Biochemist: Which surface of the target, the UPF0225 protein CRN84_19280, does this minibinder cover?

The target sequence is MSKPCPCGSLKNFTQCCYPLISQQAIASTPSALMRSRYSAYVTQDVEYLISTWHDDYRIANLAESVRLSFENTEWQSLTVIKEEPGNGINEGYVEFIAKYRDLKTDRHHVIHERSHFIKQDGRWYYTSGIKPQVGRNEQCPCGSMRKYKKCCGQD

The starting binder is QTYAEQFEEMLKLNENPSGEQLMILIALIAHAEEKDKKKLFKKLVKKVRKRGQDYYFDRLEDAYERVFN

A model of the two together, with the target as the first chain:
């Protein structure tokens, strides 16, 4: 399999996110976990998404609701903007932009988020996220040459 | 637990739903019983607007079309 990884790392899937999703390895950083969770949304791997979501930050019967969220969603790209440390070595943050198309309405949407991660028992877990503040006239953090309000800030 | 009950529980977990949580909440509304859809959607819109964050408004309009049309 020499498909490019969906996460935008420019590596082949089998050398990037697949070993994590298939549980052959564990993510060593919050960024690696973020990339693998995005790829799991693309490949619709519910088990990986649940097992990497910290159980104090999710509902108990999450699997079916996550599966429902795959419907009518075509993921287009992920841009990891930066990773920041939290309080100590067991906490981190990843800012990213993920783009998708709603297949029912044919509209495009952006998730611009700063996600929170904690490490427990040697494993990173996603907990929650917020939308970061970017000035509307500032250059978009996605790497386009456009102002935020005319690019990723439109959603 | 019904989809409406899952929606309510998830909405209470964080003050501000993440983008990932928002997608799941919309999916729960779309698959809830018809009698619950309007109430649940109104709660979602209220939660998003209460924070003074109108940037999700276009997504909520598309979600309305997915849920009700």
């Amino acid at each position: 399999m020499s498909k490019p990884c969906p996460c935008g790392s420019l590596k082949n899937f089998t050398q990037c996110c697949y070993p994590l999703i298939s549980q052959q390895a564990i993510a060593s950083t919050p960024s690696a976990l973020m990339r693998s969770r995005y790829s799991a949304y693309v490949t619709q791997d519910v088990e990986y998404l649940i097992s990497t979501w910290h159980d104090d930050y999710r509902i108990a019967n999450l699997a079916e609701s996550v599966r429902l969220s795959f419907e009518n969603t075509e993921w287009q790209s992920l841009t990891v903007i930066k990773e920041e440390p939290g309080n100590g070595i067991n906490e981190g943050y990843v800012e990213f932009i993920a783009k998708y198309r709603d297949l029912k309405t044919d509209r495009h949407h952006v998730i611009h988020e700063r996600s929170h991660f904690i490490k427990q028992d040697g494993r990173w877990y996603y907990t929650s996220g917020i939308k970061p503040q970017v000035g509307r006239n500032e250059q978009c953090p996605c790497g386009s040459m456009r102002k935020y309000k005319k690019c990723c800030g439109q959603d | 637990q019904t989809y409406a009950e899952q929606f309510e529980e998830m909405l209470k977990l964080n003050e501000n739903p993440s983008g990932e949580q928002l997608m799941i909440l919309i999916a729960l509304i779309a698959h809830a019983e018809e009698k619950d859809k309007k109430k649940l959607f109104k709660k979602l819109v209220k939660k998003v607007r209460k924070r003074g964050q109108d940037y999700y408004f276009d997504r909520l309009e598309d979600a309305y079309e997915r849920v009700f049309n």

Structural biologist: It covers a patch of helices, strands and loops where aromatic side chains mix with polar and charged ones. All structures and binding effects here are computed, not measured.

Biochemist: Would swapping the starting binder for the R66M variant improve our hit?

Structural biologist: No, it's predicted to be a lateral change. In binder helix 4, methionine gives up a salt bridge to target D102 but keeps the backbone hydrogen bond to target K104, so the bridge seems dispensable. The parent sequence, our best so far, stays unchanged.

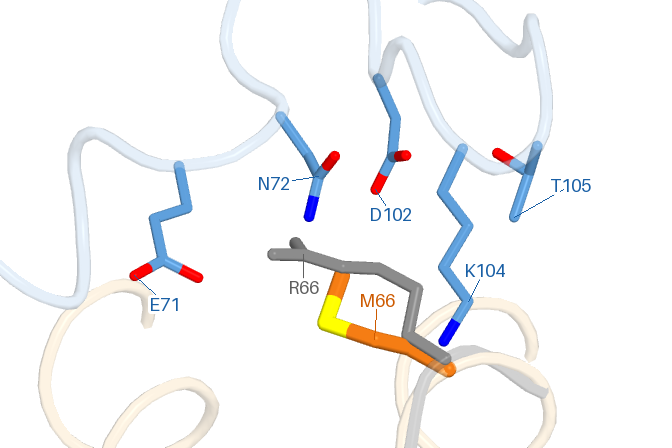
R66M near target D102 and K104, with the old side chain gray, the new one orange and target residues blue. In every panel, a dashed line is a polar contact in that particular model; the text goes by what most predictions agree on, which may be fewer bonds.

Biochemist: Does H31I damage binding?

Structural biologist: It doesn't; predicted binding is stable. This helix 2 position trades a hydrogen bond to target E71 for contact with target E64, while still resting on L68. The changes may offset each other, and the parent keeps histidine.

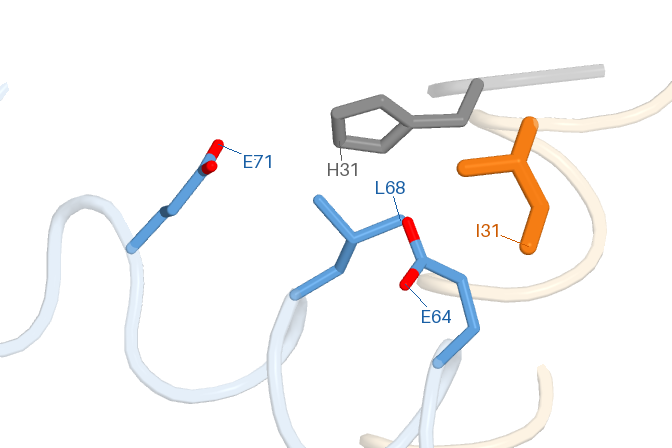
H31I beside target E64, L68 and E71.

Biochemist: Do Q1Y and S18N together make the binder stick better?

Structural biologist: No, they make predicted binding worse. The N-terminal tyrosine reaches target A60, and the loop asparagine keeps the hydrogen bond to target Y126 while adding one to E113. Binder Q21 loses target W53, but the contacts don't clearly explain the decline. Neither mutation is kept.

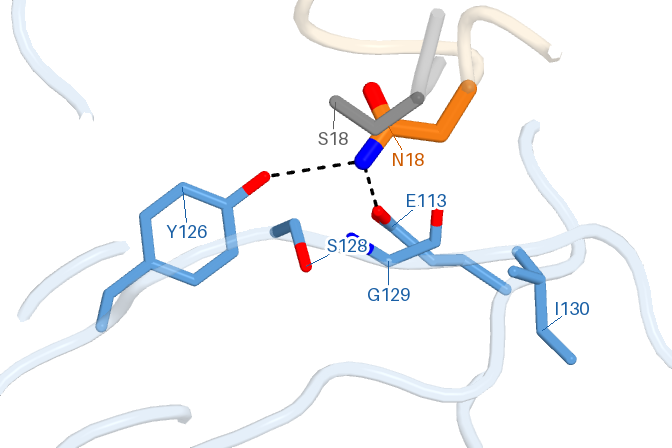
S18N near target E113, Y126 and G129.

Biochemist: Does E9T show enhanced affinity over the parent sequence?

Structural biologist: No, computed affinity is comparable, so it isn't adopted. Either side chain in helix 1 lies against target I59, suggesting that this contact needs no negative charge.

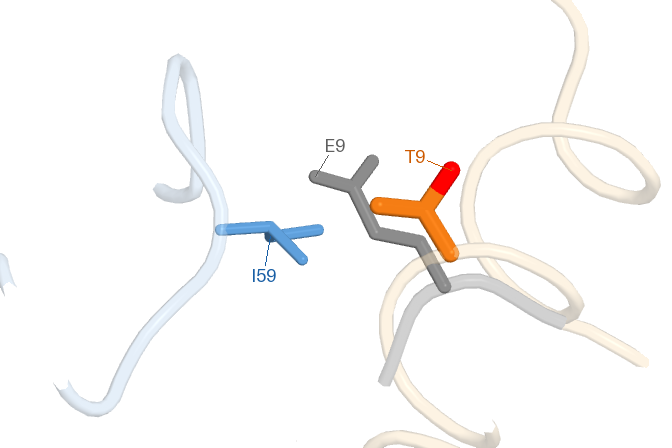
E9T beside target I59.

Biochemist: How would binding shift with I24R?

Structural biologist: It is predicted to weaken sharply, so isoleucine stays. From helix 2, it sits against target W53 and S65. Arginine hydrogen-bonds to S65 and reaches V66, but leaves W53. A charged group probably fits poorly where a hydrocarbon side chain covers an aromatic ring.

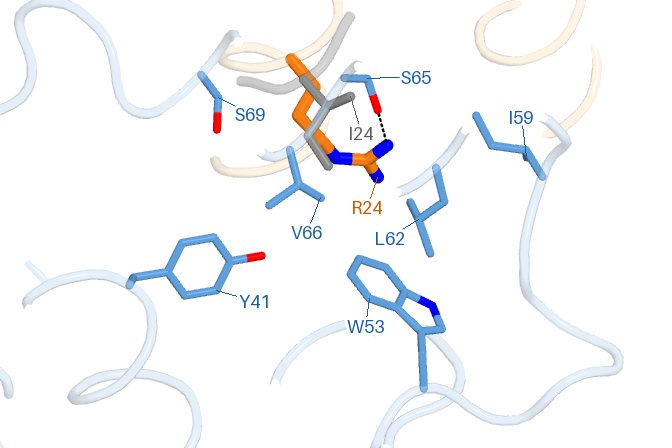
I24R among target W53, S65 and V66.

Biochemist: Would a design with E9Y and M23W improve our hit?

Structural biologist: No, it's a large predicted setback and is dropped. Tyrosine still meets target I59. Tryptophan in helix 2 keeps methionine's target partners T73, W75 and Y100 and adds S69, while binder A27 loses that serine and binder H31 loses its bond to target E71. The bulky ring may displace the helix, though neither mutation is tested alone.

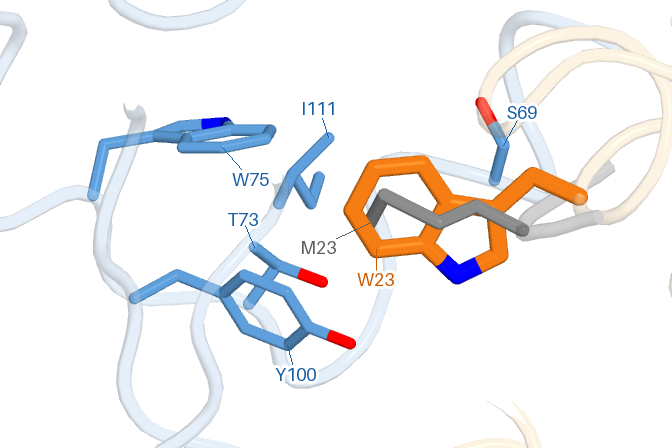
M23W among target S69, T73, W75 and Y100.

Biochemist: Assess whether R59F, D62E and N69Y together damage binding.

Structural biologist: They don't; modelled binding holds steady, and the parent stands. In helix 4, phenylalanine forfeits arginine's bonds to target D155 and the V110 backbone. Glutamate loses the salt bridge to target R107 and hydrogen-bonds to Y100, near the like-charged D102. The binder's last residue only grazes target K104 either way. Why the losses cost so little is unclear.

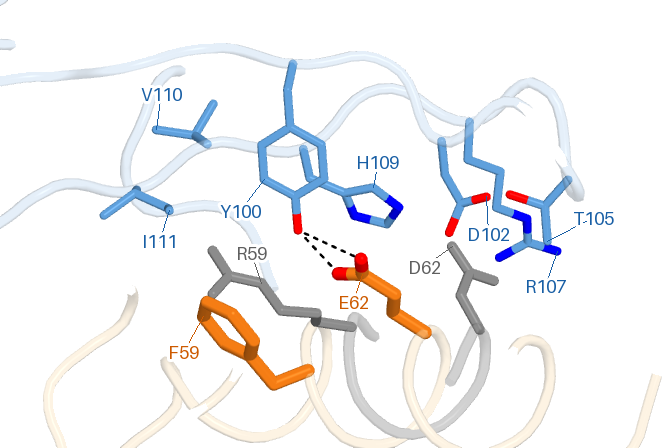
D62E and R59F near target Y100, D102, R107 and H109.

Biochemist: Does Q6M with D58P make the binder stick better?

Structural biologist: Yes, predicted binding improves, and this design becomes the parent sequence. Position 6 in helix 1 shifts from target I59 to N61. Position 58 in helix 4 only skims the target before and after. Removing a negative charge near target D155 might help, but the contacts don't single out either mutation.

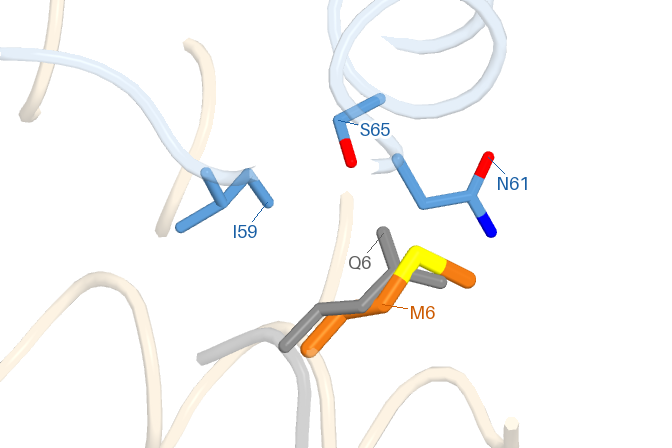
Q6M near target I59, N61 and S65.

Biochemist: Does E20D enhance affinity over this new parent?

Structural biologist: No, expected affinity is comparable, and glutamate stays. The shorter acid in helix 2 retains the salt bridge to target R37 and hydrogen bond to Y41, adding one to Y126. Either length apparently delivers the carboxylate to this site.

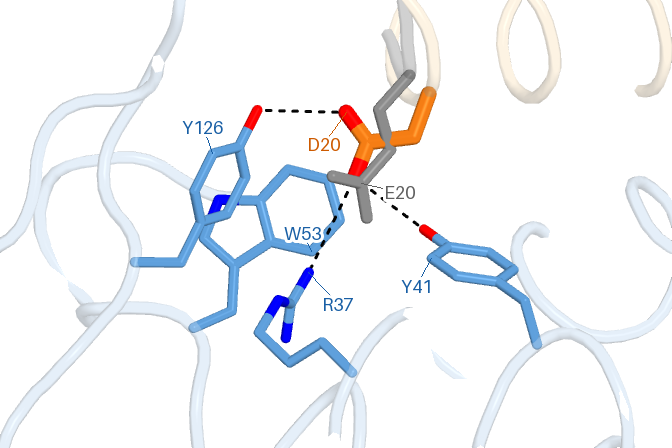
E20D among target R37, Y41, W53 and Y126.

Biochemist: How would binding shift with I24L, L28K and Y56R?

Structural biologist: It is predicted to weaken greatly, so none carries forward. Leucine keeps target W53 and S65 and adds I59 and V66. Lysine in helix 2 stays against target S65, now hydrogen-bonding to it and the A60 backbone. Arginine in helix 4 replaces a tyrosine lacking any lasting target contact and approaches the positive target K131. Repulsion or the cost of burying lysine could contribute, as could leucine's different shape.

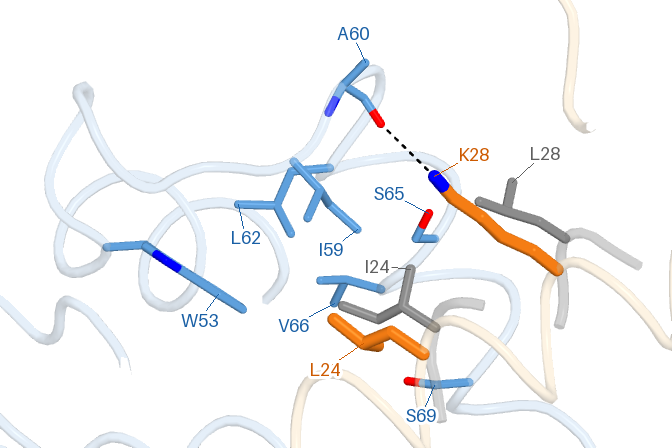
I24L and L28K near target W53, A60, S65 and V66.

Biochemist: Would swapping in S18T and H31M improve our hit?

Structural biologist: No, the prediction is a major setback, and the parent stands. Threonine keeps the bond to target Y126 and also touches E113. Methionine loses the bond to target E71 and spreads over E64, S65 and L68. Since H31I tolerates losing that bond, crowding at binder position 18 is plausible, though unproven.

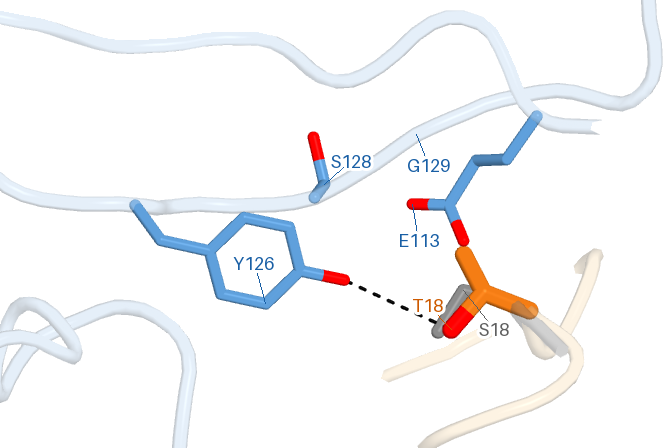
S18T near target E113, Y126 and G129.

Biochemist: Does M23N damage binding?

Structural biologist: It doesn't; computed binding is stable, though methionine is retained. Asparagine gives up close packing against target T73 and Y100, which suggests this site needn't be tightly filled.

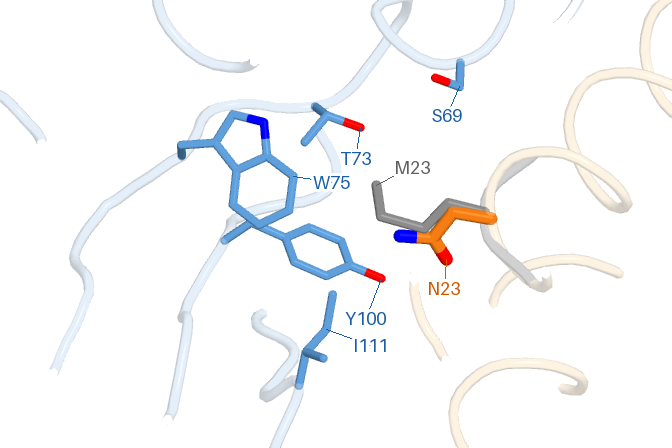
M23N near target S69, T73, Y100 and I111.

Biochemist: Does R59I make the binder stick better?

Structural biologist: Yes, it improves predicted binding and joins the parent sequence. In the preceding parent, arginine lies against target H109 and D155 without a salt bridge. Isoleucine keeps H109, while binder P58 settles against target D155. A compact hydrophobic residue may suit this spot better than an unpaired charge.

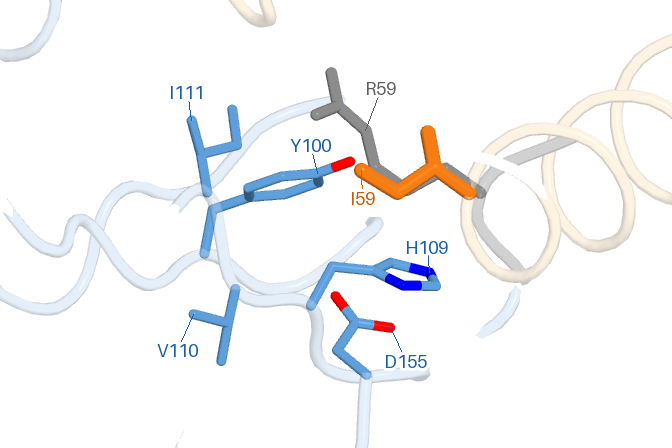
R59I near target H109 and D155.

Biochemist: Does the design with P17I, Q21E and M23L show enhanced affinity?

Structural biologist: Yes, modelled affinity is enhanced, and all three carry forward. Loop position 17 still only brushes target G129, and position 21 in helix 2 stays on target W53. Leucine exchanges target T73 for W75, keeping Y100. Binder N14 gains a hydrogen bond to the target Y57 backbone and binder N16 meets target I130, so the loop may be better seated.

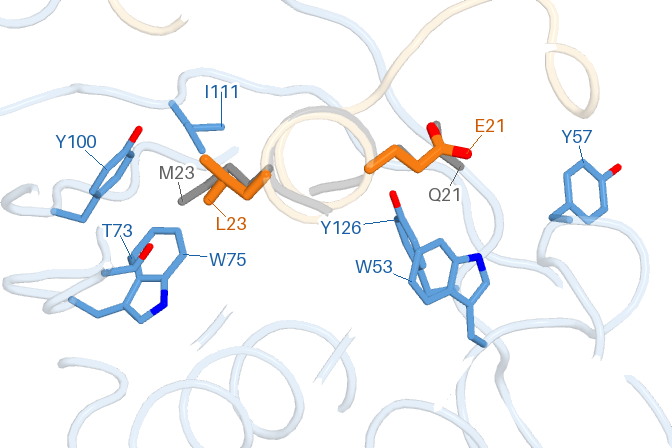
M23L and Q21E near target W53, W75 and Y100.

Biochemist: How would binding shift with L13K, S18Y and D62L?

Structural biologist: It is expected to weaken, so the parent stays. Lysine in helix 1 adds hydrogen bonds to the target backbone at D56 and R58. Tyrosine leaves target Y126 for a stretch including H112 and K131, and binder G19 loses its backbone bond to target E113. Leucine sacrifices aspartate's polar bonds to target T105, R107 and H109. The new contacts apparently fail to repay those losses.

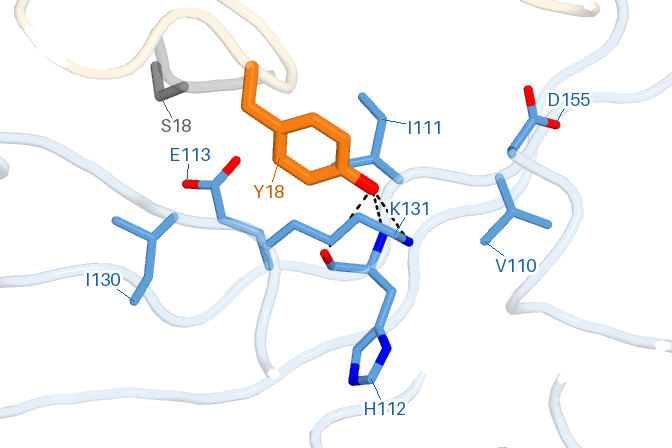
S18Y near target H112, E113, I130 and K131.

Biochemist: Would the reversion L23M improve our hit?

Structural biologist: No, it's a lateral change in the predictions, and leucine stays. Methionine returns from target W75 to T73, keeping Y100. This suggests the earlier gain owes more to P17I, Q21E or both.

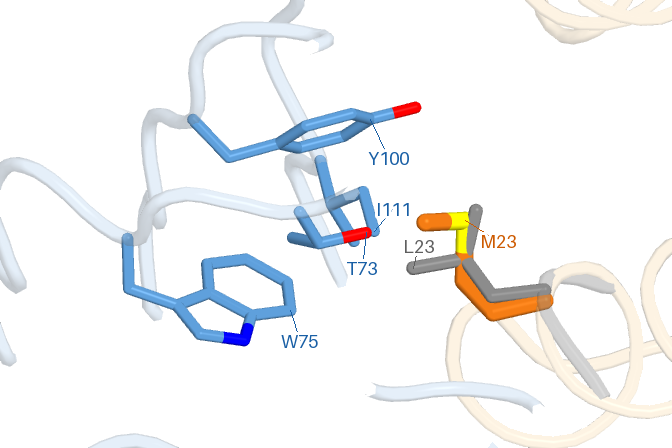
L23M among target T73, W75 and Y100.

Biochemist: Which design comes out best overall?

Structural biologist: The one carrying Q6M, P17I, Q21E, M23L, D58P and R59I. It is predicted to bind far better than the start, with a confidently modelled interface.

Its sequence is QTYAEMFEEMLKLNENISGEELLILIALIAHAEEKDKKKLFKKLVKKVRKRGQDYYFPILEDAYERVFN

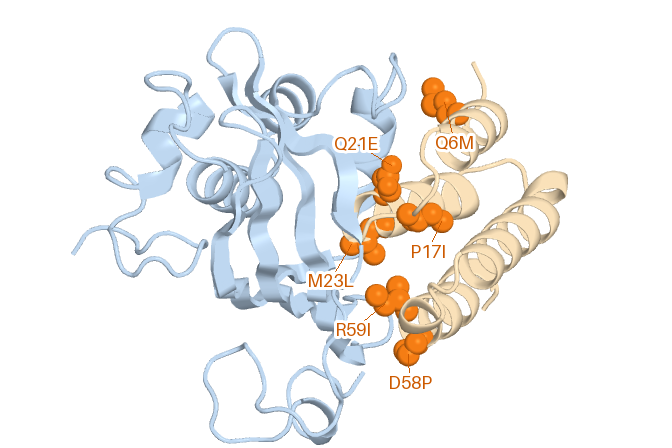
The final complex, with the target pale blue, the binder pale orange and side chains that differ from the start as orange spheres.

Biochemist: What does this target want from a binder?

Structural biologist: The predictions favor an interface centered on binder helix 2, with an acid at 20 facing target R37 and Y41, and isoleucine at 24 against target W53. They also favor a small serine at binder position 18, beside target Y126: every design replacing it fares worse, though always with other mutations present.

Around that center, they favor isoleucine at binder position 59 against target H109, methionine at 6 together with proline at 58, and isoleucine at 17 together with glutamate at 21. Binder positions 9, 23, 31 and 66 each tolerate some change. The clearest thing to avoid is arginine at 24; combined mutations also caution against tryptophan at 23 and positive charges at 28 and 56. Extra contacts alone don't ensure better predicted binding.